# A nanobody against a Pseudomonas DUF3077 protein

Loops are awkward surfaces to recognize: they expose backbone that needs polar partners right beside nonpolar groups that need cover. This site on a DUF3077 domain-containing protein from Pseudomonas combines such loops with charged strand residues and the end of a helix, and a nanobody must suit them all at once. Every structure and effect on binding described here comes from computation, not experiment.

Target sequence: MKLKTTGVATFACDTPKGKVELLRVMPGLAAEEVLQDVVKMLSCMTELTRRAMARPDDVEVLMRSGYYLNGMAKALVEDLLLGLHGESGATAH

Starting nanobody: QVQLVESGGGLVQAGGSLRLSCAASGITVSDYSIAWYRQDPGKQRALVARIFDDGDTYYDDSVKGRFTISRDNAKNTVHLQMNSLKPEDTAVYYCNAIHKDTKDQYWGQGTQVTVSS

Structure prediction before any mutation:
């Protein structure tokens, strides 16, 4: 059976008062499809960073976009790791 | 010391019902995401149902409409009501707890559910 997301991990946004949870990973998503999307998010973040270095007038919007993509990608990977540890770390019968 | 203790498993005929219980000690269930997983012989555990700390629920498609997960905060217990049971529901069922912030994860020892045709 393929690994699926647990739905426990969240993307939390930093605020002056602390972290605010904005999004939760949906449970039951197939890991392979999720990882394919994470690769796309990482590719997008790479391009956003490169353009931000080259375009001073756009740096704030480009880096803000990367911040959200990074948060979502991190939450997806963290969620998959939670699911993976449950499958590998459990006592078996 | 954290413990999750499952109970309520057993042998039942197809079409019947069982109610599984997961009694927790050492944690407060309302602070955790609590799930039921099943394990078939030789396979990895698969998520069946989850109740989140905010009360939201998730069900695998194979059990939607037949199983209901619920939480009793006063008894520090989570239940899985299993109705319209089928032989393919036969498995060991495990209680799982995850804290979304600390990532602490705990498992029970499992309870056998056997559904005869």
């Amino acid at each position: 059976m393929k690994l699926k997301t647990t739905g426990v991990a969240t993307f939390a946004c930093d605020t002056p008062k602390g972290k605010v949870e904005l999004l939760r990973v949906m449970p039951g998503l197939a890991a392979e499809e999720v990882l394919q999307d994470v690769v796309k998010m990482l590719s997008c973040m790479t391009e956003l960073t490169r353009r931000a270095m080259a375009r001073p007038d756009d740096v704030e919007v480009l880096m803000r976009s990367g911040y959200y993509l990074n948060g979502m990608a991190k939450a997806l990977v963290e969620d998959l790791l939670l699911g993976l540890h449950g499958e590998s770390g459990a006592t078996a019968h | 010391q954290v413990q999750l203790v499952e109970s309520g498993g057993g042998l039942v005929q197809a079409g019947g019902s069982l109610r599984l219980s997961c009694a927790a000690s050492g944690i407060t269930v309302s602070d955790y995401s609590i799930a039921w997983y099943r394990q078939d012989p030789g396979k990895q555990r698969a998520l069946v149902a989850r109740i989140f700390d905010d009360g939201d629920t998730y069900y695998d498609d194979s059990v939607k409409g037949r199983f209901t997960i619920s939480r009793d905060n006063a008894k520090n217990t989570v239940h899985l009501q299993m109705n319209s049971l089928k032989p393919e529901d036969t498995a060991v069922y495990y209680c799982n707890a995850i804290h979304k912030d600390t990532k602490d994860q705990y498992w029970g020892q499992g309870t056998q559910v056997t559904v005869s045709s």

Numbering is sequential along each chain, not by an antibody convention. Each variant is made from and compared with the reference, the best design so far.

## The surface around target Val8 and Pro27

The first replacement is Arg50→Tyr, in the binder's CDR2. The arginine hydrogen-bonds to the backbone of target Thr6 and lies against Thr6 and Val8. The variant's predicted affinity falls sharply, and no reliable binding pose emerges. A rigid ring probably cannot follow the path of arginine's flexible chain.

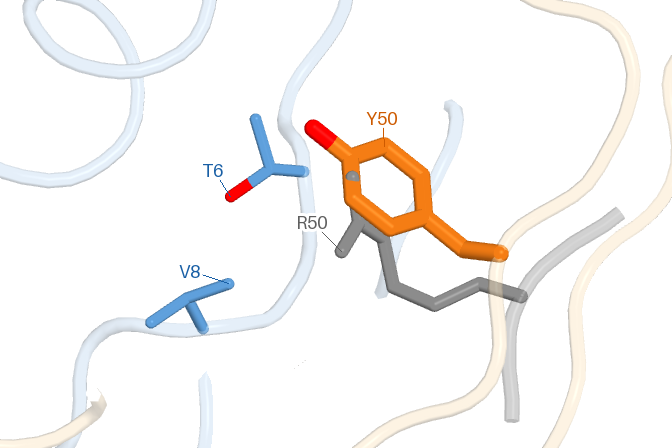
Arg50→Tyr beside target Thr6 and Val8, with the old side chain gray, the new one orange and target residues blue. Here and below, any dashes link polar atoms that lie close in one sampled model; a bond that most other predictions lack is treated as absent in the text.

Binder Tyr58, also in CDR2, rests on target Pro27 and Gly28. Following Tyr58→Ala, the complex shows essentially unchanged predicted binding, so the reference stays. Alanine only grazes Pro27, but binder Ser33 now meets target Val8 and binder Lys103 pairs with target Glu78, perhaps in compensation.

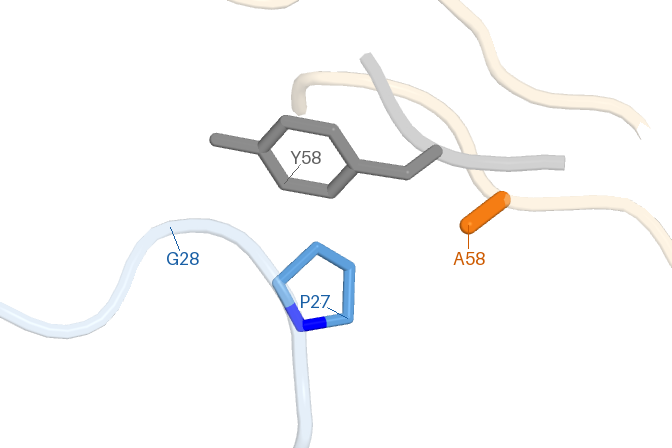
Tyr58→Ala beside target Pro27 and Gly28.

Next, Phe52→Leu alters a CDR2 ring that contacts target Gly7, Val8, Arg24 and Pro27. Modelled binding is diminished, and the pose becomes uncertain. Leucine is nonpolar too, which suggests that the ring's flat shape matters against this loop.

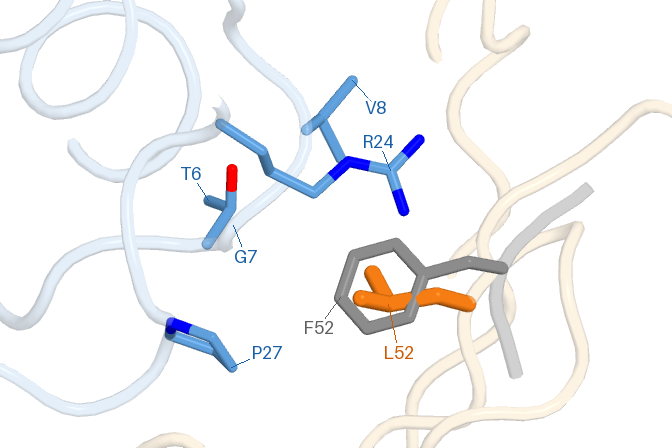
Phe52→Leu among target Thr6, Gly7, Val8, Arg24 and Pro27.

Ser33→Arg enlarges a CDR1 residue that only brushes target Val8. The prediction is a much worse binder, with no dependable pose. There may be little room for a long cation so near target Val8 and Arg24.

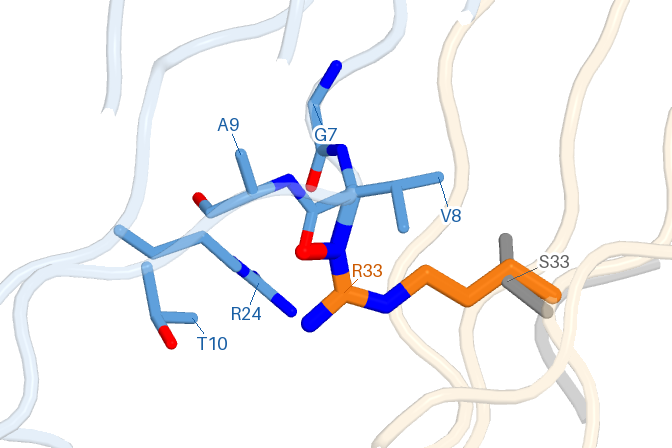
Ser33→Arg near target Gly7, Val8, Ala9, Thr10 and Arg24.

Tyr58→Gly removes the whole side chain that covers target Pro27 and Gly28. Affinity is estimated to be lower than the reference's, and the complex cannot be placed with confidence. Since alanine is tolerated, glycine's extra backbone freedom is a likelier cause than the missing ring.

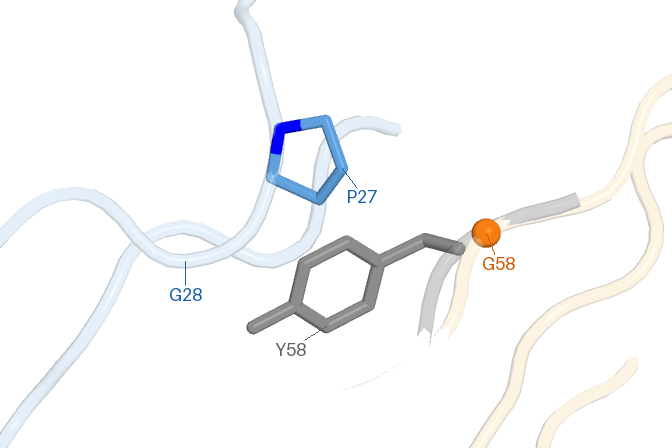
Tyr58→Gly beside target Pro27 and Gly28.

## CDR3 and target Leu82

Gln105→Thr shortens a CDR3 residue that hydrogen-bonds to the backbone of target Leu82. In the model, affinity appears lower than the reference's, and the pose is unresolved. Short, branched threonine plausibly fails to reach the helix.

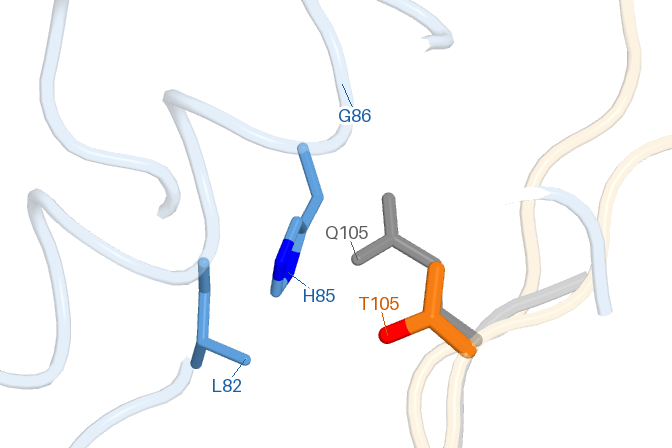
Gln105→Thr near target Leu82, His85 and Gly86.

Ile98→Lys and Lys100→Glu come together in CDR3, where the isoleucine contacts target Val8 and Leu82 and the lysine lies against target Glu21. Predicted affinity decreases greatly, leaving no trustworthy pose. A charge between nonpolar residues could be costly, as could an acid beside Glu21, but the effects cannot be separated.

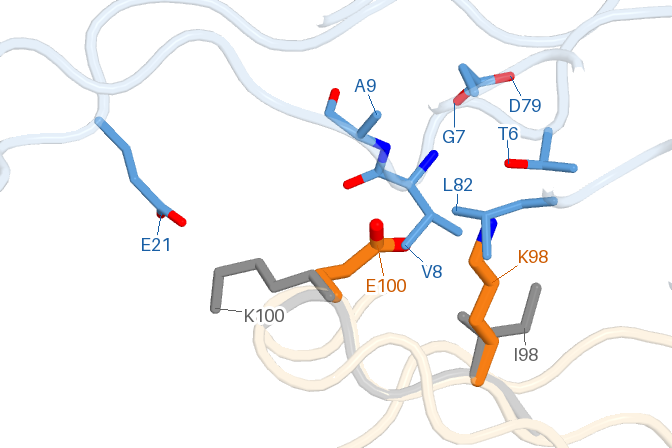
Ile98→Lys and Lys100→Glu laid onto the reference pose, near target Val8, Glu21, Asp79 and Leu82.

## Around target Arg24

Phe52→Glu is paired with Asp54→Asn in CDR2. The ring spans target Gly7, Val8, Arg24 and Pro27, while the aspartate forms a salt bridge with Arg24. Following both replacements, computed binding is impaired and the pose is in doubt. Lost nonpolar cover, the lost ion pair or both could be responsible.

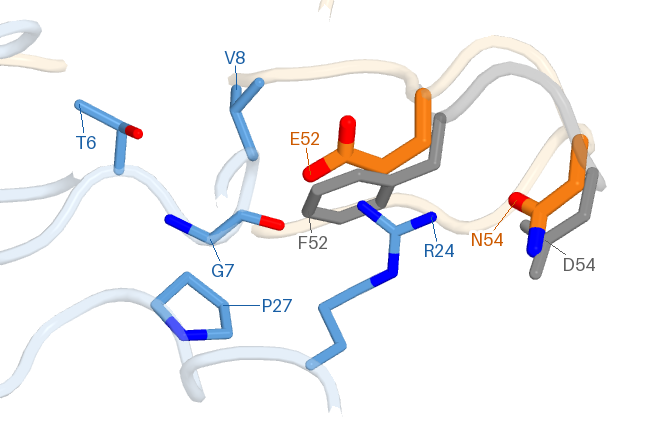
Phe52→Glu and Asp54→Asn near target Gly7, Val8, Arg24 and Pro27.

Here Asp54→Asn is examined alone, neutralizing that partner of target Arg24. Predicted binding is about the same, and the reference is retained. Asparagine makes only glancing contact with Arg24, so the salt bridge seems dispensable, and Phe52→Glu is the likely cause of the preceding loss.

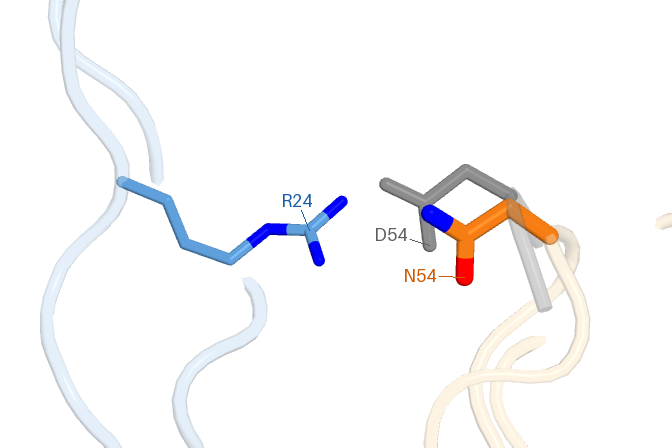
Asp54→Asn beside target Arg24.

## The target's C-terminal helix and tail

Gln105→Met exchanges the CDR3 amide that bonds to the backbone of target Leu82 for a thioether. The prediction is a better binder, which becomes the reference. Methionine lies against target Leu82, His85 and Ala92, and its backbone hydrogen-bonds to that of Ala92. In the binder's framework, Tyr37 gains contact with target Gly86, and Arg45 a backbone hydrogen bond with target Glu87. A flexible nonpolar chain apparently fits well between helix and tail.

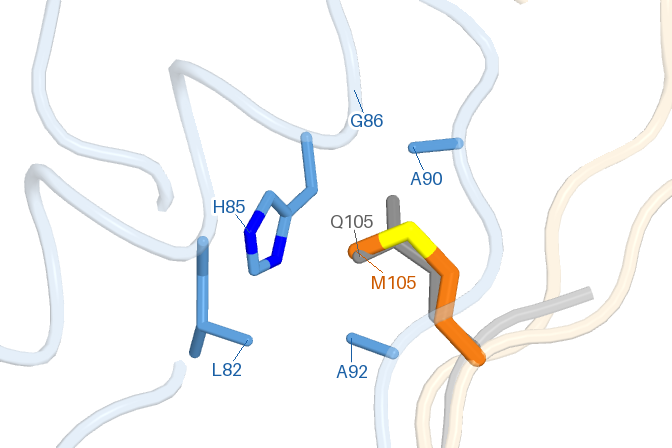
Gln105→Met among target Leu82, His85, Gly86, Ala90 and Ala92.

Phe52→Lys accompanies Asp104→Glu. The CDR2 ring now contacts target Gly7, Arg24 and Pro27, while the CDR3 aspartate only skims target Ala92 and His93. Affinity is estimated to be far below the reference's, with no convincing pose. Trading a ring for a cation near Arg24 is a plausible cause, though neither replacement is tested alone.

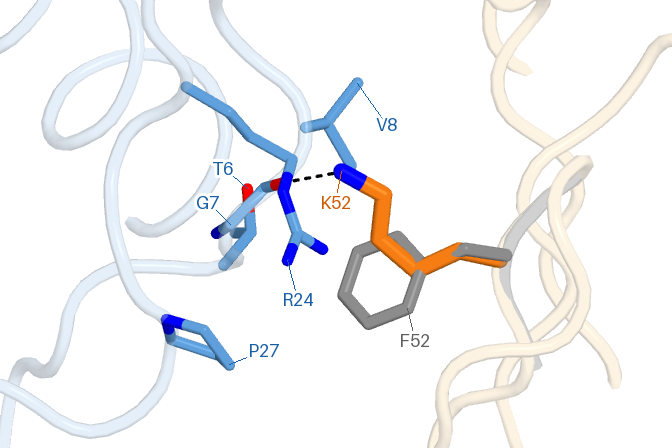
Phe52→Lys near target Gly7, Val8, Arg24 and Pro27.

Tyr106→Asp changes a CDR3 residue with no lasting target contact. The variant's modelled affinity appears higher, and it takes over as the reference. The aspartate rests against target His93 and hydrogen-bonds to it, while binder Met105 adds contact with target Gly86. A small acceptor seems to suit this histidine and may help hold the tail.

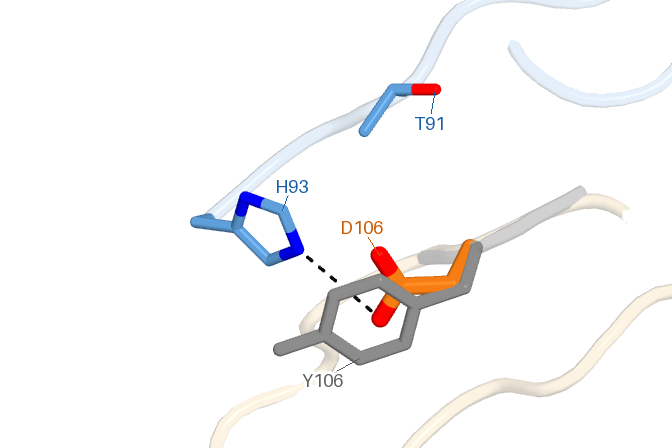
Tyr106→Asp beside target Thr91 and His93.

## The two flanks of the site

Asp56→Phe replaces CDR2's other salt-bridge partner for target Arg24. Predicted affinity is roughly maintained, and the replacement is not kept. The ring settles on target Pro27, binder Gln44 meets target Met1, and binder Asp60 pairs with target Lys4. These gains may offset the lost ion pair.

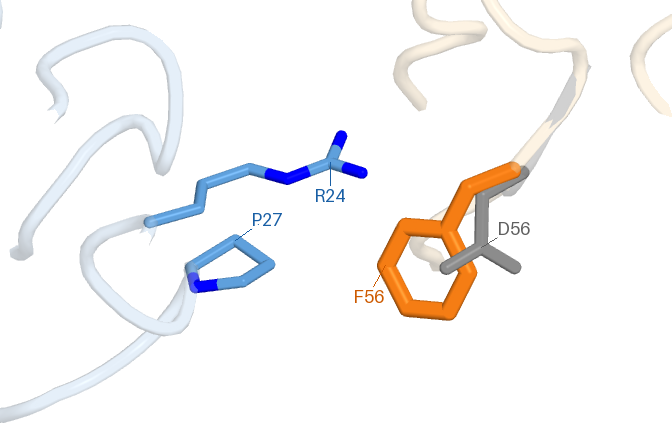
Asp56→Phe near target Arg24 and Pro27.

Binder Met105 lies on target Leu82, His85 and Gly86 and shares a backbone hydrogen bond with Ala92. Following Met105→Trp, predicted binding is severely impaired. Tryptophan keeps all these interactions and also lies against Ala92, so the contacts do not explain the loss. Strain from the bulky ring is one possibility.

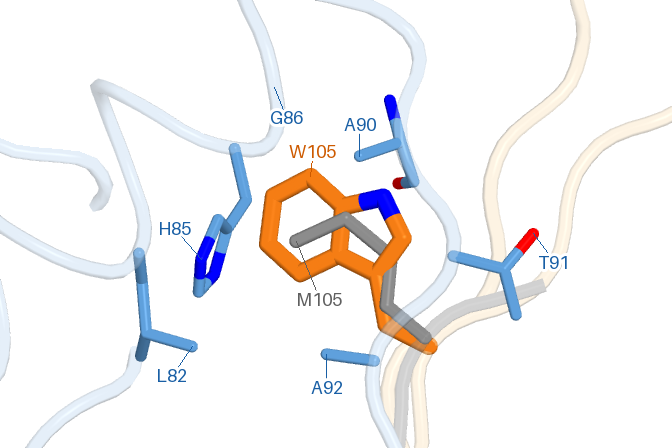
Met105→Trp among target Leu82, His85, Gly86 and Ala92.

Arg50→Lys and Tyr58→Phe are examined together in CDR2. The arginine bonds to the backbone of target Thr6 and contacts Val8, while the tyrosine covers target Pro27 and Gly28. Computed binding is greatly diminished, and no pose is well supported. Because position 58 tolerates alanine, suspicion falls on the lost guanidinium, although this variant cannot prove it.

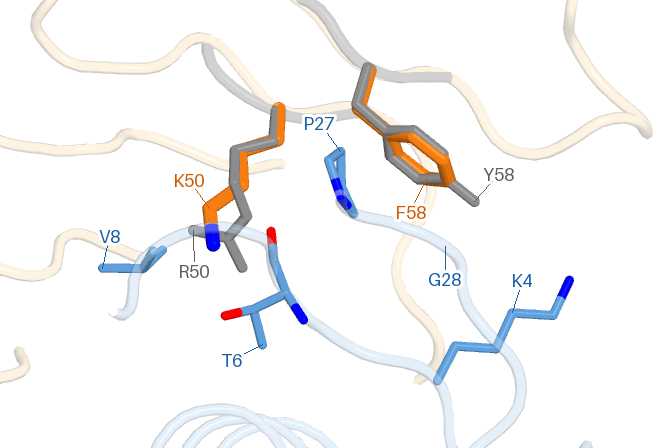
Arg50→Lys and Tyr58→Phe laid onto the reference pose, near target Thr6, Val8, Pro27 and Gly28.

Phe52→Tyr joins Asp54→Thr, altering the ring on target Gly7, Val8, Arg24 and Pro27 and the neighboring salt bridge to Arg24. The prediction is a better binder, and both replacements enter the reference. Tyrosine stays on Gly7 and Val8 and hydrogen-bonds to the backbone of target Thr6, while threonine scarcely reaches Arg24. Binder Ser33 and Ile98 gain contact with target Val8 and Leu82, respectively. Binder Asp56 loses its salt bridge, and Tyr58 and Met105 draw away from target Gly28 and Gly86. The new hydrogen bond is an attractive explanation, but the credit belongs to the pair.

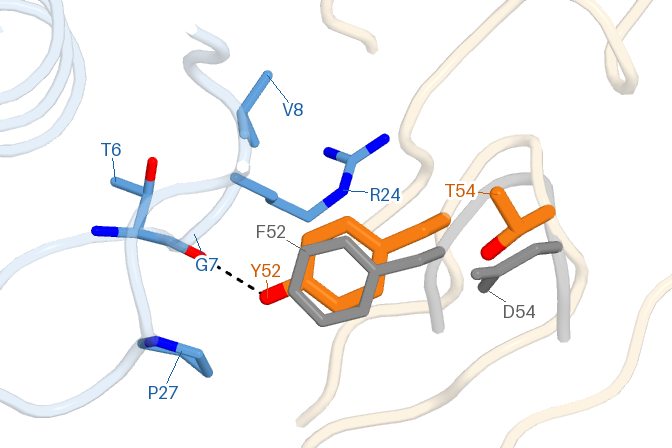
Phe52→Tyr and Asp54→Thr near target Thr6, Gly7, Val8, Arg24 and Pro27.

Arg50→Val is combined with Asp106→Gly. The CDR2 arginine now rests on target Val8, and the CDR3 aspartate bonds to target His93. Affinity is estimated to be lower than that of the reference, which stands. Valine only grazes target Thr6, glycine makes no stable contact, and binder Asp104 and Met105 lose their links to target His93 and Ala92. New contacts with target Thr6, Arg24 and Gly28 apparently do not compensate. The tail seems to loosen, though either replacement could contribute to the loss.

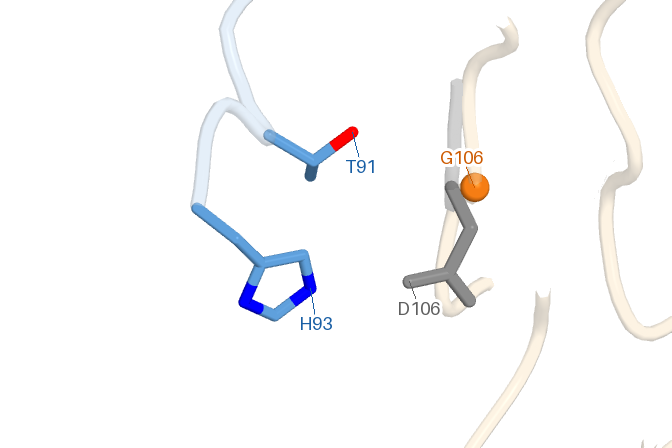
Asp106→Gly beside target Thr91 and His93.

## The whole interface

The best design carries Phe52→Tyr, Asp54→Thr, Gln105→Met and Tyr106→Asp. It is predicted to bind far better than the starting nanobody, with a confidently modelled interface.

Final nanobody: QVQLVESGGGLVQAGGSLRLSCAASGITVSDYSIAWYRQDPGKQRALVARIYDTGDTYYDDSVKGRFTISRDNAKNTVHLQMNSLKPEDTAVYYCNAIHKDTKDMDWGQGTQVTVSS

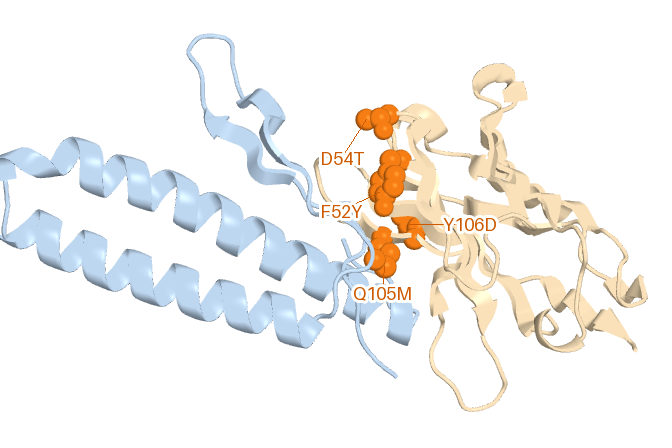
The final complex, with the target pale blue, the binder pale orange and side chains that differ from the start as orange spheres.

Around target Thr6, Gly7 and Val8, the predictions favor arginine at binder position 50 and an aromatic ring at 52, best as tyrosine alongside Thr54. They also support keeping a small Ser33 and a nonpolar Ile98, which bridges target Val8 and Leu82.

At the helix and tail, they favor flexible, nonpolar methionine at binder position 105 and an acceptor such as aspartate at 106, facing target His93. Framework residues Tyr37, Gln44, Arg45 and Trp107 complete the contact with target Gly86 through Ala90. The salt bridges from binder positions 54 and 56 appear individually expendable, and in the final model binder Asp53 partners target Arg24.

The predictions disfavor tyrosine at binder position 50, leucine at 52, arginine at 33, glycine at 58, and threonine or tryptophan at 105. New charges at 52 or 98 also look unwise, though they appear only in paired replacements.